# Side-chain variation in a minibinder for a TIGR00266 family protein

The target is a TIGR00266 family protein from Actinomycetes.

Target sequence: MQVRTRHTPNFGVARLVLAPAEMVLVEAQSVLATSYGLAVEQKGGTVALCTAGAEGGWVDVAPVLPGELHTVELDGKNGWCISRLGWLASGSAVLVNPDAPPLKALFGGGDGFLNYAHGQGTILLGCSGALDLVTLGEGEAVTIDSDHVLAFADSVQCRLRALPPEGGQNIRSGEGLVFDFAGPGAVLTQTRGPRRLATWLRANGVSSRS

Starting minibinder sequence: MSESKRRRVERFRELGRELLSIMTPEEREEHEIIVAFIRNNHVQNIEDEEDLDLFIAFLERLIAKVRAAR

Predicted complex (target, then binder):
């Protein structure tokens, strides 16, 4: 698929341009438009399969919240660990799997918060807010709040760590779990945390006003 | 493994079982990172006892929060 973007950086829409008969998997709730007559088939969960007809087609996707778009190109050699919430689309030769060996090695499995993407083709990611690329060299490290991690290359070493309480109620803010990353490799971060927004709204009494 | 580490790992596992038993599916999804960490028994691979203590305190606070939401 060919990816064309507009309204970037922080209100990005991606047009996925499809060759005749080309297929793409998309996050269904992120679709805002398609070419007339594009075949759309619901798969399990929130995933849809788009199939172009004999003349090709397109599908437009955008993150549910304002955010930047990012494409990762896979060549079949290495993979990426990606946030489940950041996946927007992937080409049909890309495999996205929560139970893949790299996630089993790191966490015993992805269990719904991370997926391992590998194979060949394009992955489209959408972050919450703005995107930062953190490139780590050999021996370099960084600590990032878990809700602000979008993705990282499978070459990056990673561990989860709990933070000390800050006046006894740190969990209410959505802060309390961090990732320590060590290079070499890339980490993609986002300036907003989607789980943190929900937690903040509840802690400030904004969940329902009847 | 030292006796003090063994006690911390067992305490974490006890709290993890309690947390998973009281959470709704929606709460498990909201807290999916710590839920995955518990289910995958990763705690036994933590070498630093201070990190173990911080995870134990994290679970205690989260259990209290989940129970208060009832």
């Amino acid at each position: 698929m060919q990816v064309r973007t507009r309204h970037t950086p922080n209100f990005g829409v991606a047009r996925l341009v499809l060759a005749p008969a080309e297929m793409v998997l998309v996050e269904a709730q992120s679709v805002l438009a398609t070419s007339y007559g594009l075949a759309v088939e619901q798969k399990g969960g929130t995933v849809a399969l788009c199939t172009a007809g004999a003349e090709g087609g397109w599908v437009d996707v955008a993150p549910v919240l304002p955010g930047e778009l990012h494409t990762v190109e896979l060549d079949g050699k290495n993979g990426w660990c990606i946030s489940r919430l950041g996946w927007l689309a992937s080409g049909s030769a890309v495999l996205v799997n929560p139970d893949a060996p790299p996630l089993k090695a790191l966490f015993g499995g992805g269990d719904g918060f991370l997926n391992y993407a590998h194979g060949q083709g394009t992955i489209l990611l959408g972050c919450s807010g703005a995107l930062d690329l953190v490139t780590l060299g050999e021996g370099e490290a960084v600590t990032i709040d878990s809700d602000h991690v979008l993705a990282f290359a499978d070459s990056v070493q990673c561990r989860l760590r709990a933070l000390p309480p800050e006046g006894g109620q740190n969990i209410r803010s959505g802060e309390g779990l961090v990732f320590d990353f060590a290079g070499p490799g890339a980490v993609l971060t986002q300036t907003r945390g989607p789980r943190r927004l929900a937690t903040w709204l509840r802690a400030n009494g904004v969940s329902s006003r009847s | 493994m030292s006796e003090s580490k063994r006690r911390r790992v067992e305490r974490f596992r006890e709290l993890g079982r309690e947390l998973l038993s009281i959470m709704t599916p929606e709460e498990r999804e909201e807290h999916e990172i710590i839920v995955a960490f518990i289910r995958n028994n990763h705690v036994q691979n933590i070498e630093d006892e201070e990190d173990l203590d911080l995870f134990i305190a994290f679970l205690e606070r989260l259990i209290a929060k989940v129970r208060a939401a009832r």

All structures and binding effects described here are computed predictions, not measurements.

## The helix 3 and helix 4 faces

If p.Glu32Trp/p.Phe55Ile is introduced into the starting binder, the predicted verdict for binding is impairment. Glu32, in helix 3, forms salt bridges with target Arg84 and Arg195; tryptophan loses them and keeps only the packing against target Phe113. In helix 4, Phe55 covers target Leu160, Arg161 and Ala162, whereas isoleucine reaches only Ala162. A new backbone hydrogen bond from binder Glu30 to target Arg195 does not compensate. Either mutation could be responsible, and the starting design remains the parent sequence.

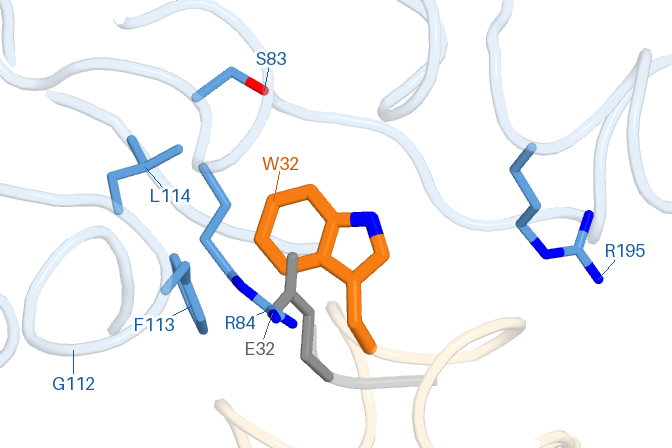
Binder p.Glu32Trp near target Arg84, Phe113 and Arg195, with the old side chain gray, the new one orange and target residues blue. Each close-up shows one of several predicted models, with close polar atoms joined by dashes; the description keeps to bonds found in a majority of the models.

With p.Ala36Asn, predicted binding comes out about equal to that of the parent sequence. This helix 3 alanine only grazes target Phe107, Asp111 and Phe113. Asparagine also brushes Gly112, but its amide finds no hydrogen-bonding partner on the target. Alanine stays.

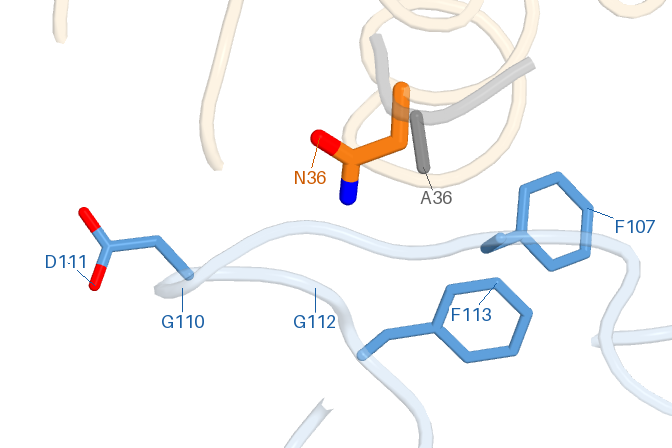
Binder p.Ala36Asn beside target Phe107, Asp111, Gly112 and Phe113.

The pairing of p.Arg61Phe with the target is computed to be strongly unfavorable. Arg61, in helix 4, lies against target Pro165. The variant cannot be placed reliably, so its contacts offer no explanation, although a rigid ring may be a poor substitute for a flexible, charged chain beside this loop. Arginine is retained.

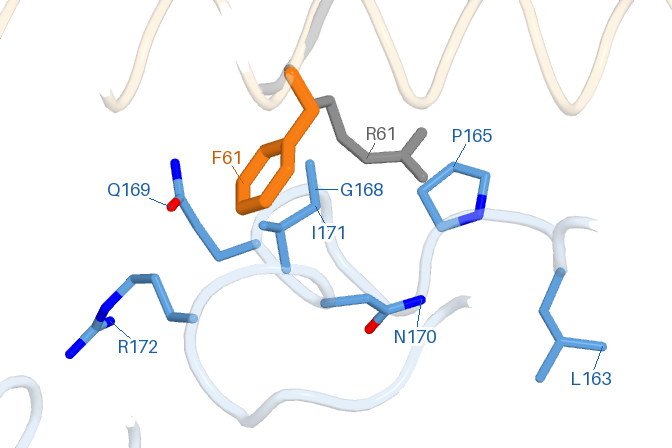
Binder p.Arg61Phe, overlaid on the pose of the parent sequence, near target Leu163, Pro165 and Ile171.

Under the p.Leu54Ile variant, interaction with the target is expected to be essentially unaffected. Both isomers rest on target Ala162 and Pro164 from helix 4. Isoleucine adds contact with target Leu163, and binder Glu26 gains a salt bridge to target Arg202, yet these bring no clear benefit and the mutation is set aside.

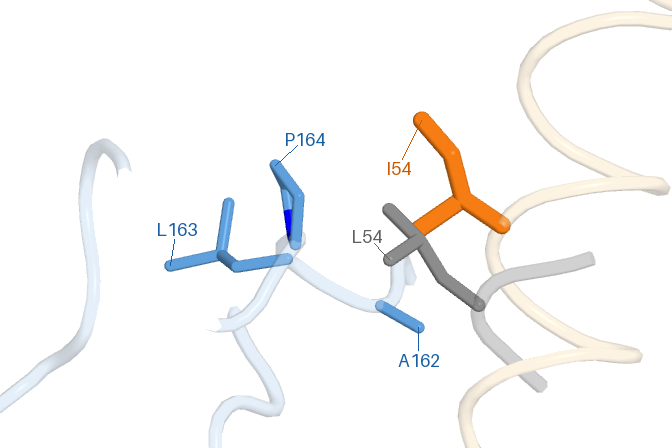
Binder p.Leu54Ile beside target Ala162, Leu163 and Pro164.

## The connecting loop and its flanking helices

Consider p.His42Asn, which is predicted to improve binding. His42, in the loop between helices 3 and 4, makes only glancing contact with target Leu106. Asparagine packs against target Phe107 and hydrogen-bonds to its backbone, suggesting that a compact amide fits this edge better than an imidazole ring. This variant becomes the parent sequence.

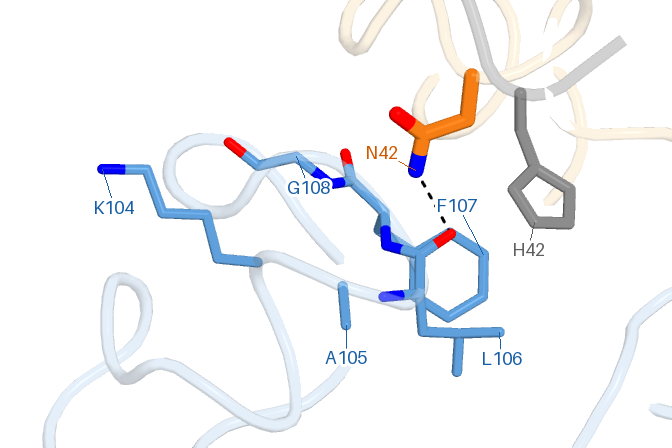
Binder p.His42Asn near target Leu106, Phe107 and Gly108.

If p.Phe55Trp/p.Arg61Met is introduced, the modelled verdict is severe impairment. Trp55 preserves the phenylalanine's contacts and adds target Leu177. Met61, however, gives up the packing on target Pro165 and the hydrogen bond that arginine makes to the target Leu163 backbone in this parent sequence. Binder Ala57 now meets Pro165, while binder Leu54 leaves target Ala162. Losing arginine is a plausible cause, given p.Arg61Phe, but the bulkier tryptophan may contribute. Neither mutation is kept.

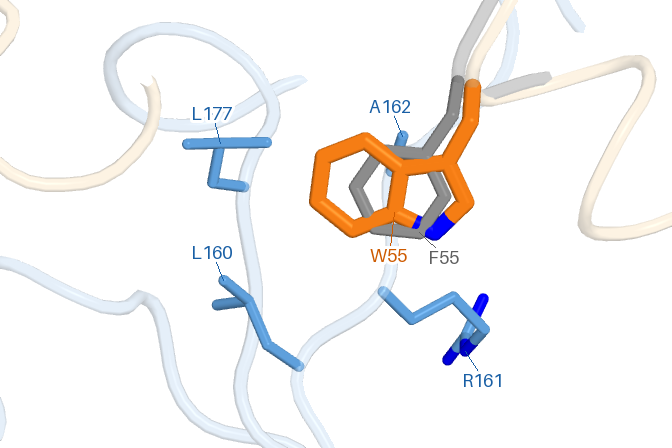
Binder p.Phe55Trp with target Leu160, Arg161, Ala162 and Leu177.

With p.Leu54Gly/p.Phe58Val, computed binding comes out weaker than for the parent sequence. Leu54 had covered target Ala162 and Pro164, and Phe58 target Ala162, Glu175 and Leu177; their small replacements scarcely reach this surface. Binder Arg61 also loses its contacts, although binder Phe55 gains target Leu177. Reduced packing probably loosens helix 4, and glycine may destabilize the helix itself. The pair is discarded.

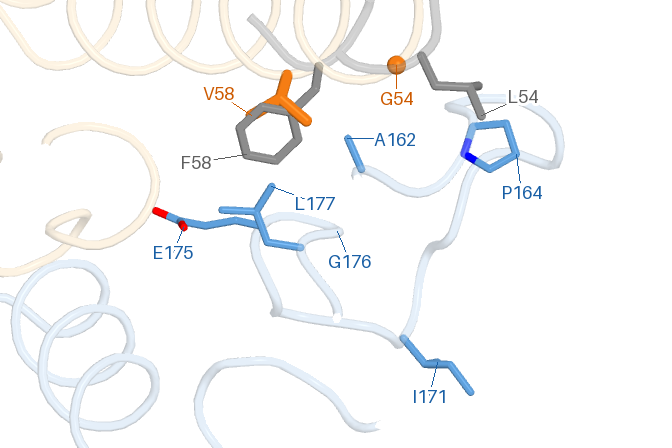
Binder p.Leu54Gly/p.Phe58Val opposite target Ala162, Pro164, Glu175 and Leu177.

For p.Ala36Ile/p.Phe58Leu against the target, the prediction is strongly unfavorable. No dependable bound arrangement emerges to compare with the light contacts of Ala36 and the broad packing of Phe58. Isoleucine might crowd the target loop around Phe113, or leucine might fail to replace the aromatic ring, but the trial cannot distinguish these possibilities. The parent sequence stands.

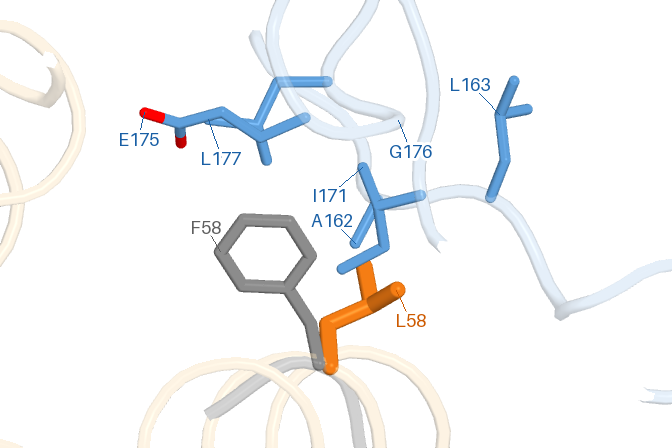
Binder p.Phe58Leu, overlaid on the pose of the parent sequence, near target Ala162, Glu175, Gly176 and Leu177.

## The edges of the interface

Under the p.Lys65Arg variant, the modelled interaction is essentially unaffected. Lys65, late in helix 4, only skims target Thr199, and arginine makes no persistent contact. A swap that conserves charge at so peripheral a site seems to matter little, and lysine remains.

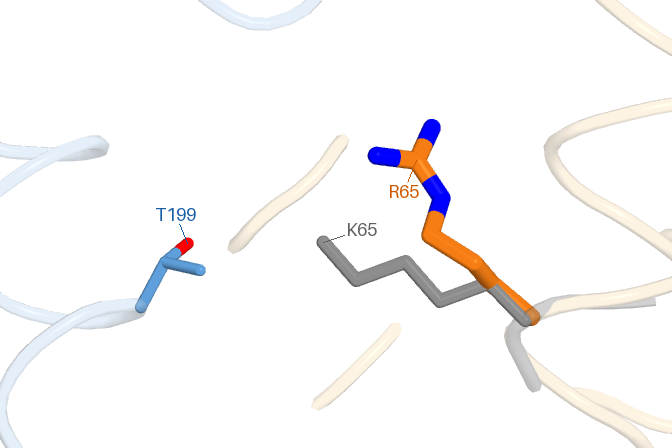
Binder p.Lys65Arg near target Thr199.

Consider p.Glu30Phe, which is predicted to leave binding much as it is. Glu30, in helix 2, packs against and hydrogen-bonds to target Thr199, and forms a salt bridge with target Arg202. Phenylalanine instead lies against Arg202, while its backbone hydrogen-bonds to target Arg195. One set of interactions apparently offsets the other, and the mutation is not adopted.

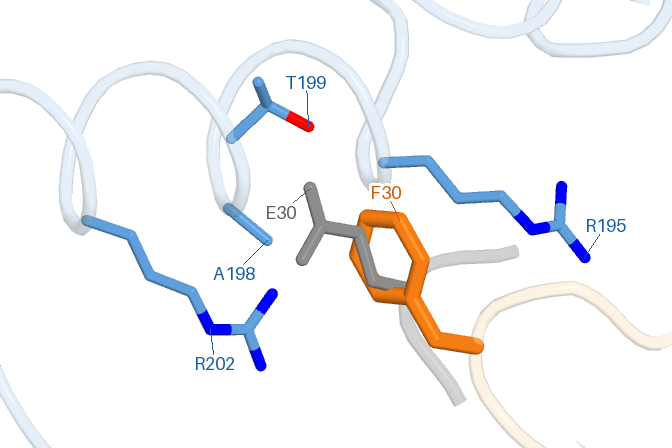
Binder p.Glu30Phe beside target Arg195, Thr199 and Arg202.

If p.Asn41Gly/p.Leu54Asn is introduced, the predicted verdict is improvement. Loop residue Asn41 has no stable target contact, and glycine just reaches target Leu106. Asn54 keeps leucine's contacts with target Ala162 and Pro164 and adds Leu163, although binder Arg61 loses its hydrogen bond to that residue's backbone. Glycine may ease the turn of the loop, or asparagine may suit a partly exposed site; neither can be credited alone. Both enter the parent sequence.

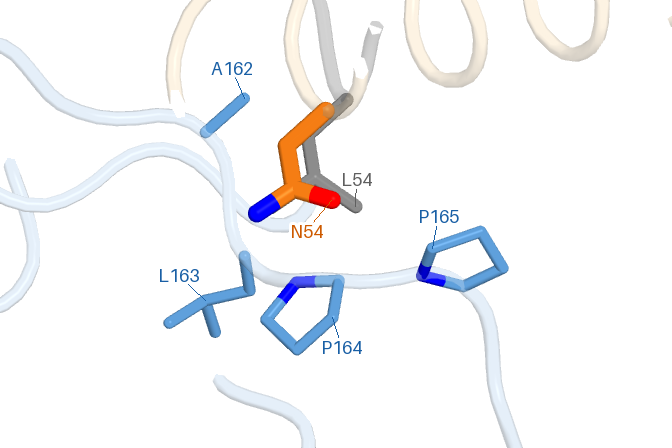
Binder p.Leu54Asn beside target Ala162, Leu163, Pro164 and Pro165.

With p.Glu26Asp, expected binding comes out about equal to that of the parent sequence. Glu26, in helix 2, touches and hydrogen-bonds to target Ser208, whereas the shorter aspartate holds no lasting contact. Ser208 lies near the end of the target chain, where mobility may make such a bond worth little. Glutamate stays.

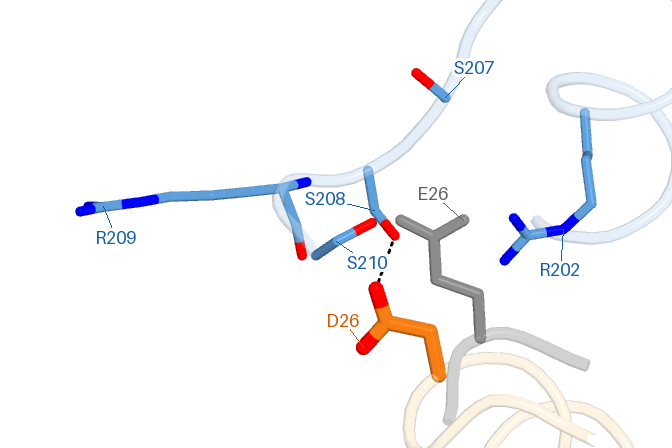
Binder p.Glu26Asp near target Arg202, Ser208 and Arg209.

## The hydrophobic surface from target Leu177 to Leu106

Pairing p.Ile34Lys with the target is predicted to be strongly unfavorable. Both side chains reach target Leu177 from helix 3, but lysine brings a charge to a nonpolar patch, probably at a cost in lost hydration. Nearby packing also shifts: binder Ile33 loses target Leu160 and binder Asn54 loses target Leu163, while binder Phe55 gains Leu177. Isoleucine is retained.

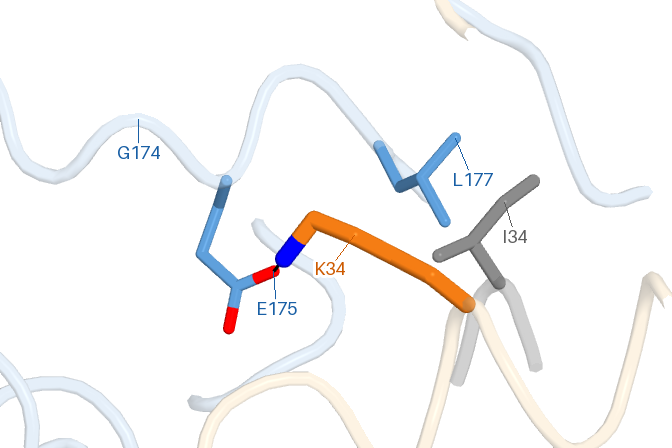
Binder p.Ile34Lys near target Gly174, Glu175 and Leu177.

Under the p.Phe37Leu variant, interaction with the target is computed to be favored. This helix 3 position keeps target Leu106 and Phe107 but releases Leu160. Elsewhere, binder Ile46 gains target Leu106, binder Phe55 gains target Leu177, and binder Glu27 forms a salt bridge with target Arg202. Binder Ile33 and Ile34 lose target Ser146 and Leu177, respectively. The smaller hydrophobic side chain may let the surrounding interface settle more comfortably, and Leu37 joins the parent sequence.

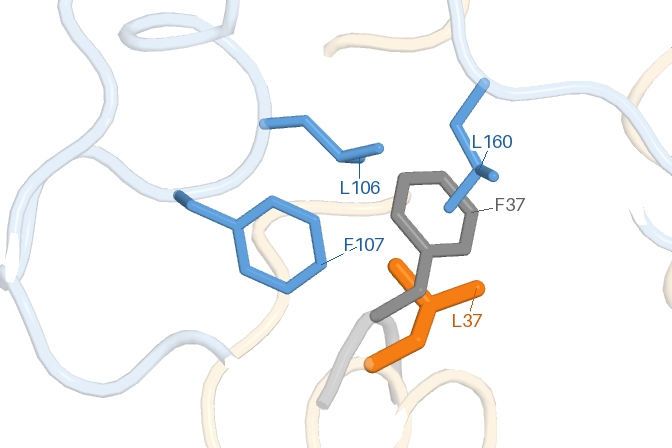
Binder p.Phe37Leu among target Leu106, Phe107 and Leu160.

Consider p.Val43Ser, which is predicted to worsen binding. Val43, in the connecting loop, only brushes target Leu106. With serine that contact disappears, as does the main-chain hydrogen bond between binder Asn42 and Leu106. The branched valine may therefore help to hold the loop in position, and it is kept.

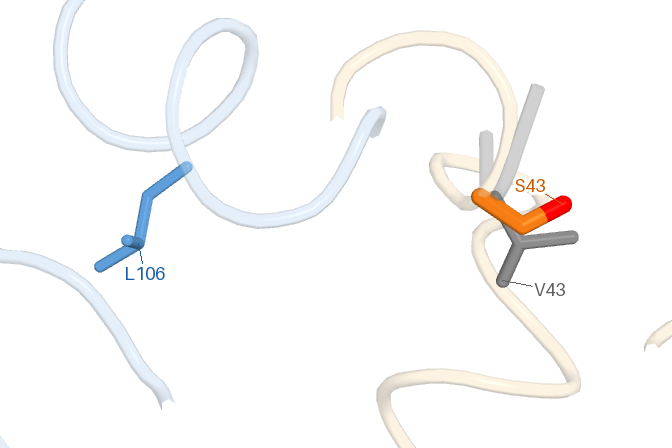
Binder p.Val43Ser near target Leu106.

## The interface as a whole

The best design of the series carries p.Phe37Leu/p.Asn41Gly/p.His42Asn/p.Leu54Asn, and its predicted binding is far better than that of the starting design.

Final sequence: MSESKRRRVERFRELGRELLSIMTPEEREEHEIIVALIRNGNVQNIEDEEDLDNFIAFLERLIAKVRAAR

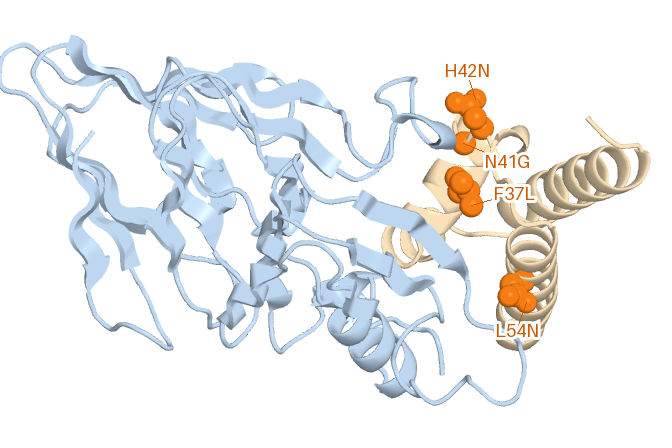
The final complex, with the target pale blue, the binder pale orange and the side chains that differ from the start shown as orange spheres.

In this confidently modelled complex, the predictions favor a hydrophobic center. Binder Ile33 lies against target Phe113, Leu160 and Leu177, and leucine is preferred to phenylalanine at binder position 37, beside target Leu106 and Phe107. Binder Phe55 and Phe58 cover the surface around target Ala162 and Leu177, with binder Arg61 against target Pro165.

Acidic binder residues meet the surrounding target arginines: Glu32 pairs with Arg84 and Arg195, Glu27 and Glu30 with Arg202, and Asp51 with Arg159, although position 30 also tolerates phenylalanine. In the binder loop, the predictions favor Val43 and Asn42, whose hydrogen bond in the final design runs from its backbone to that of target Leu106. Gly41 and Asn54 are favored as a pair.

The predictions argue against a positive charge at binder position 34, serine at 43 and phenylalanine at 61. Replacing Glu32, Phe55 or Phe58 also looks risky, though that evidence comes only from paired mutations. Conservative changes at peripheral positions 26 and 65 are expected to make little difference.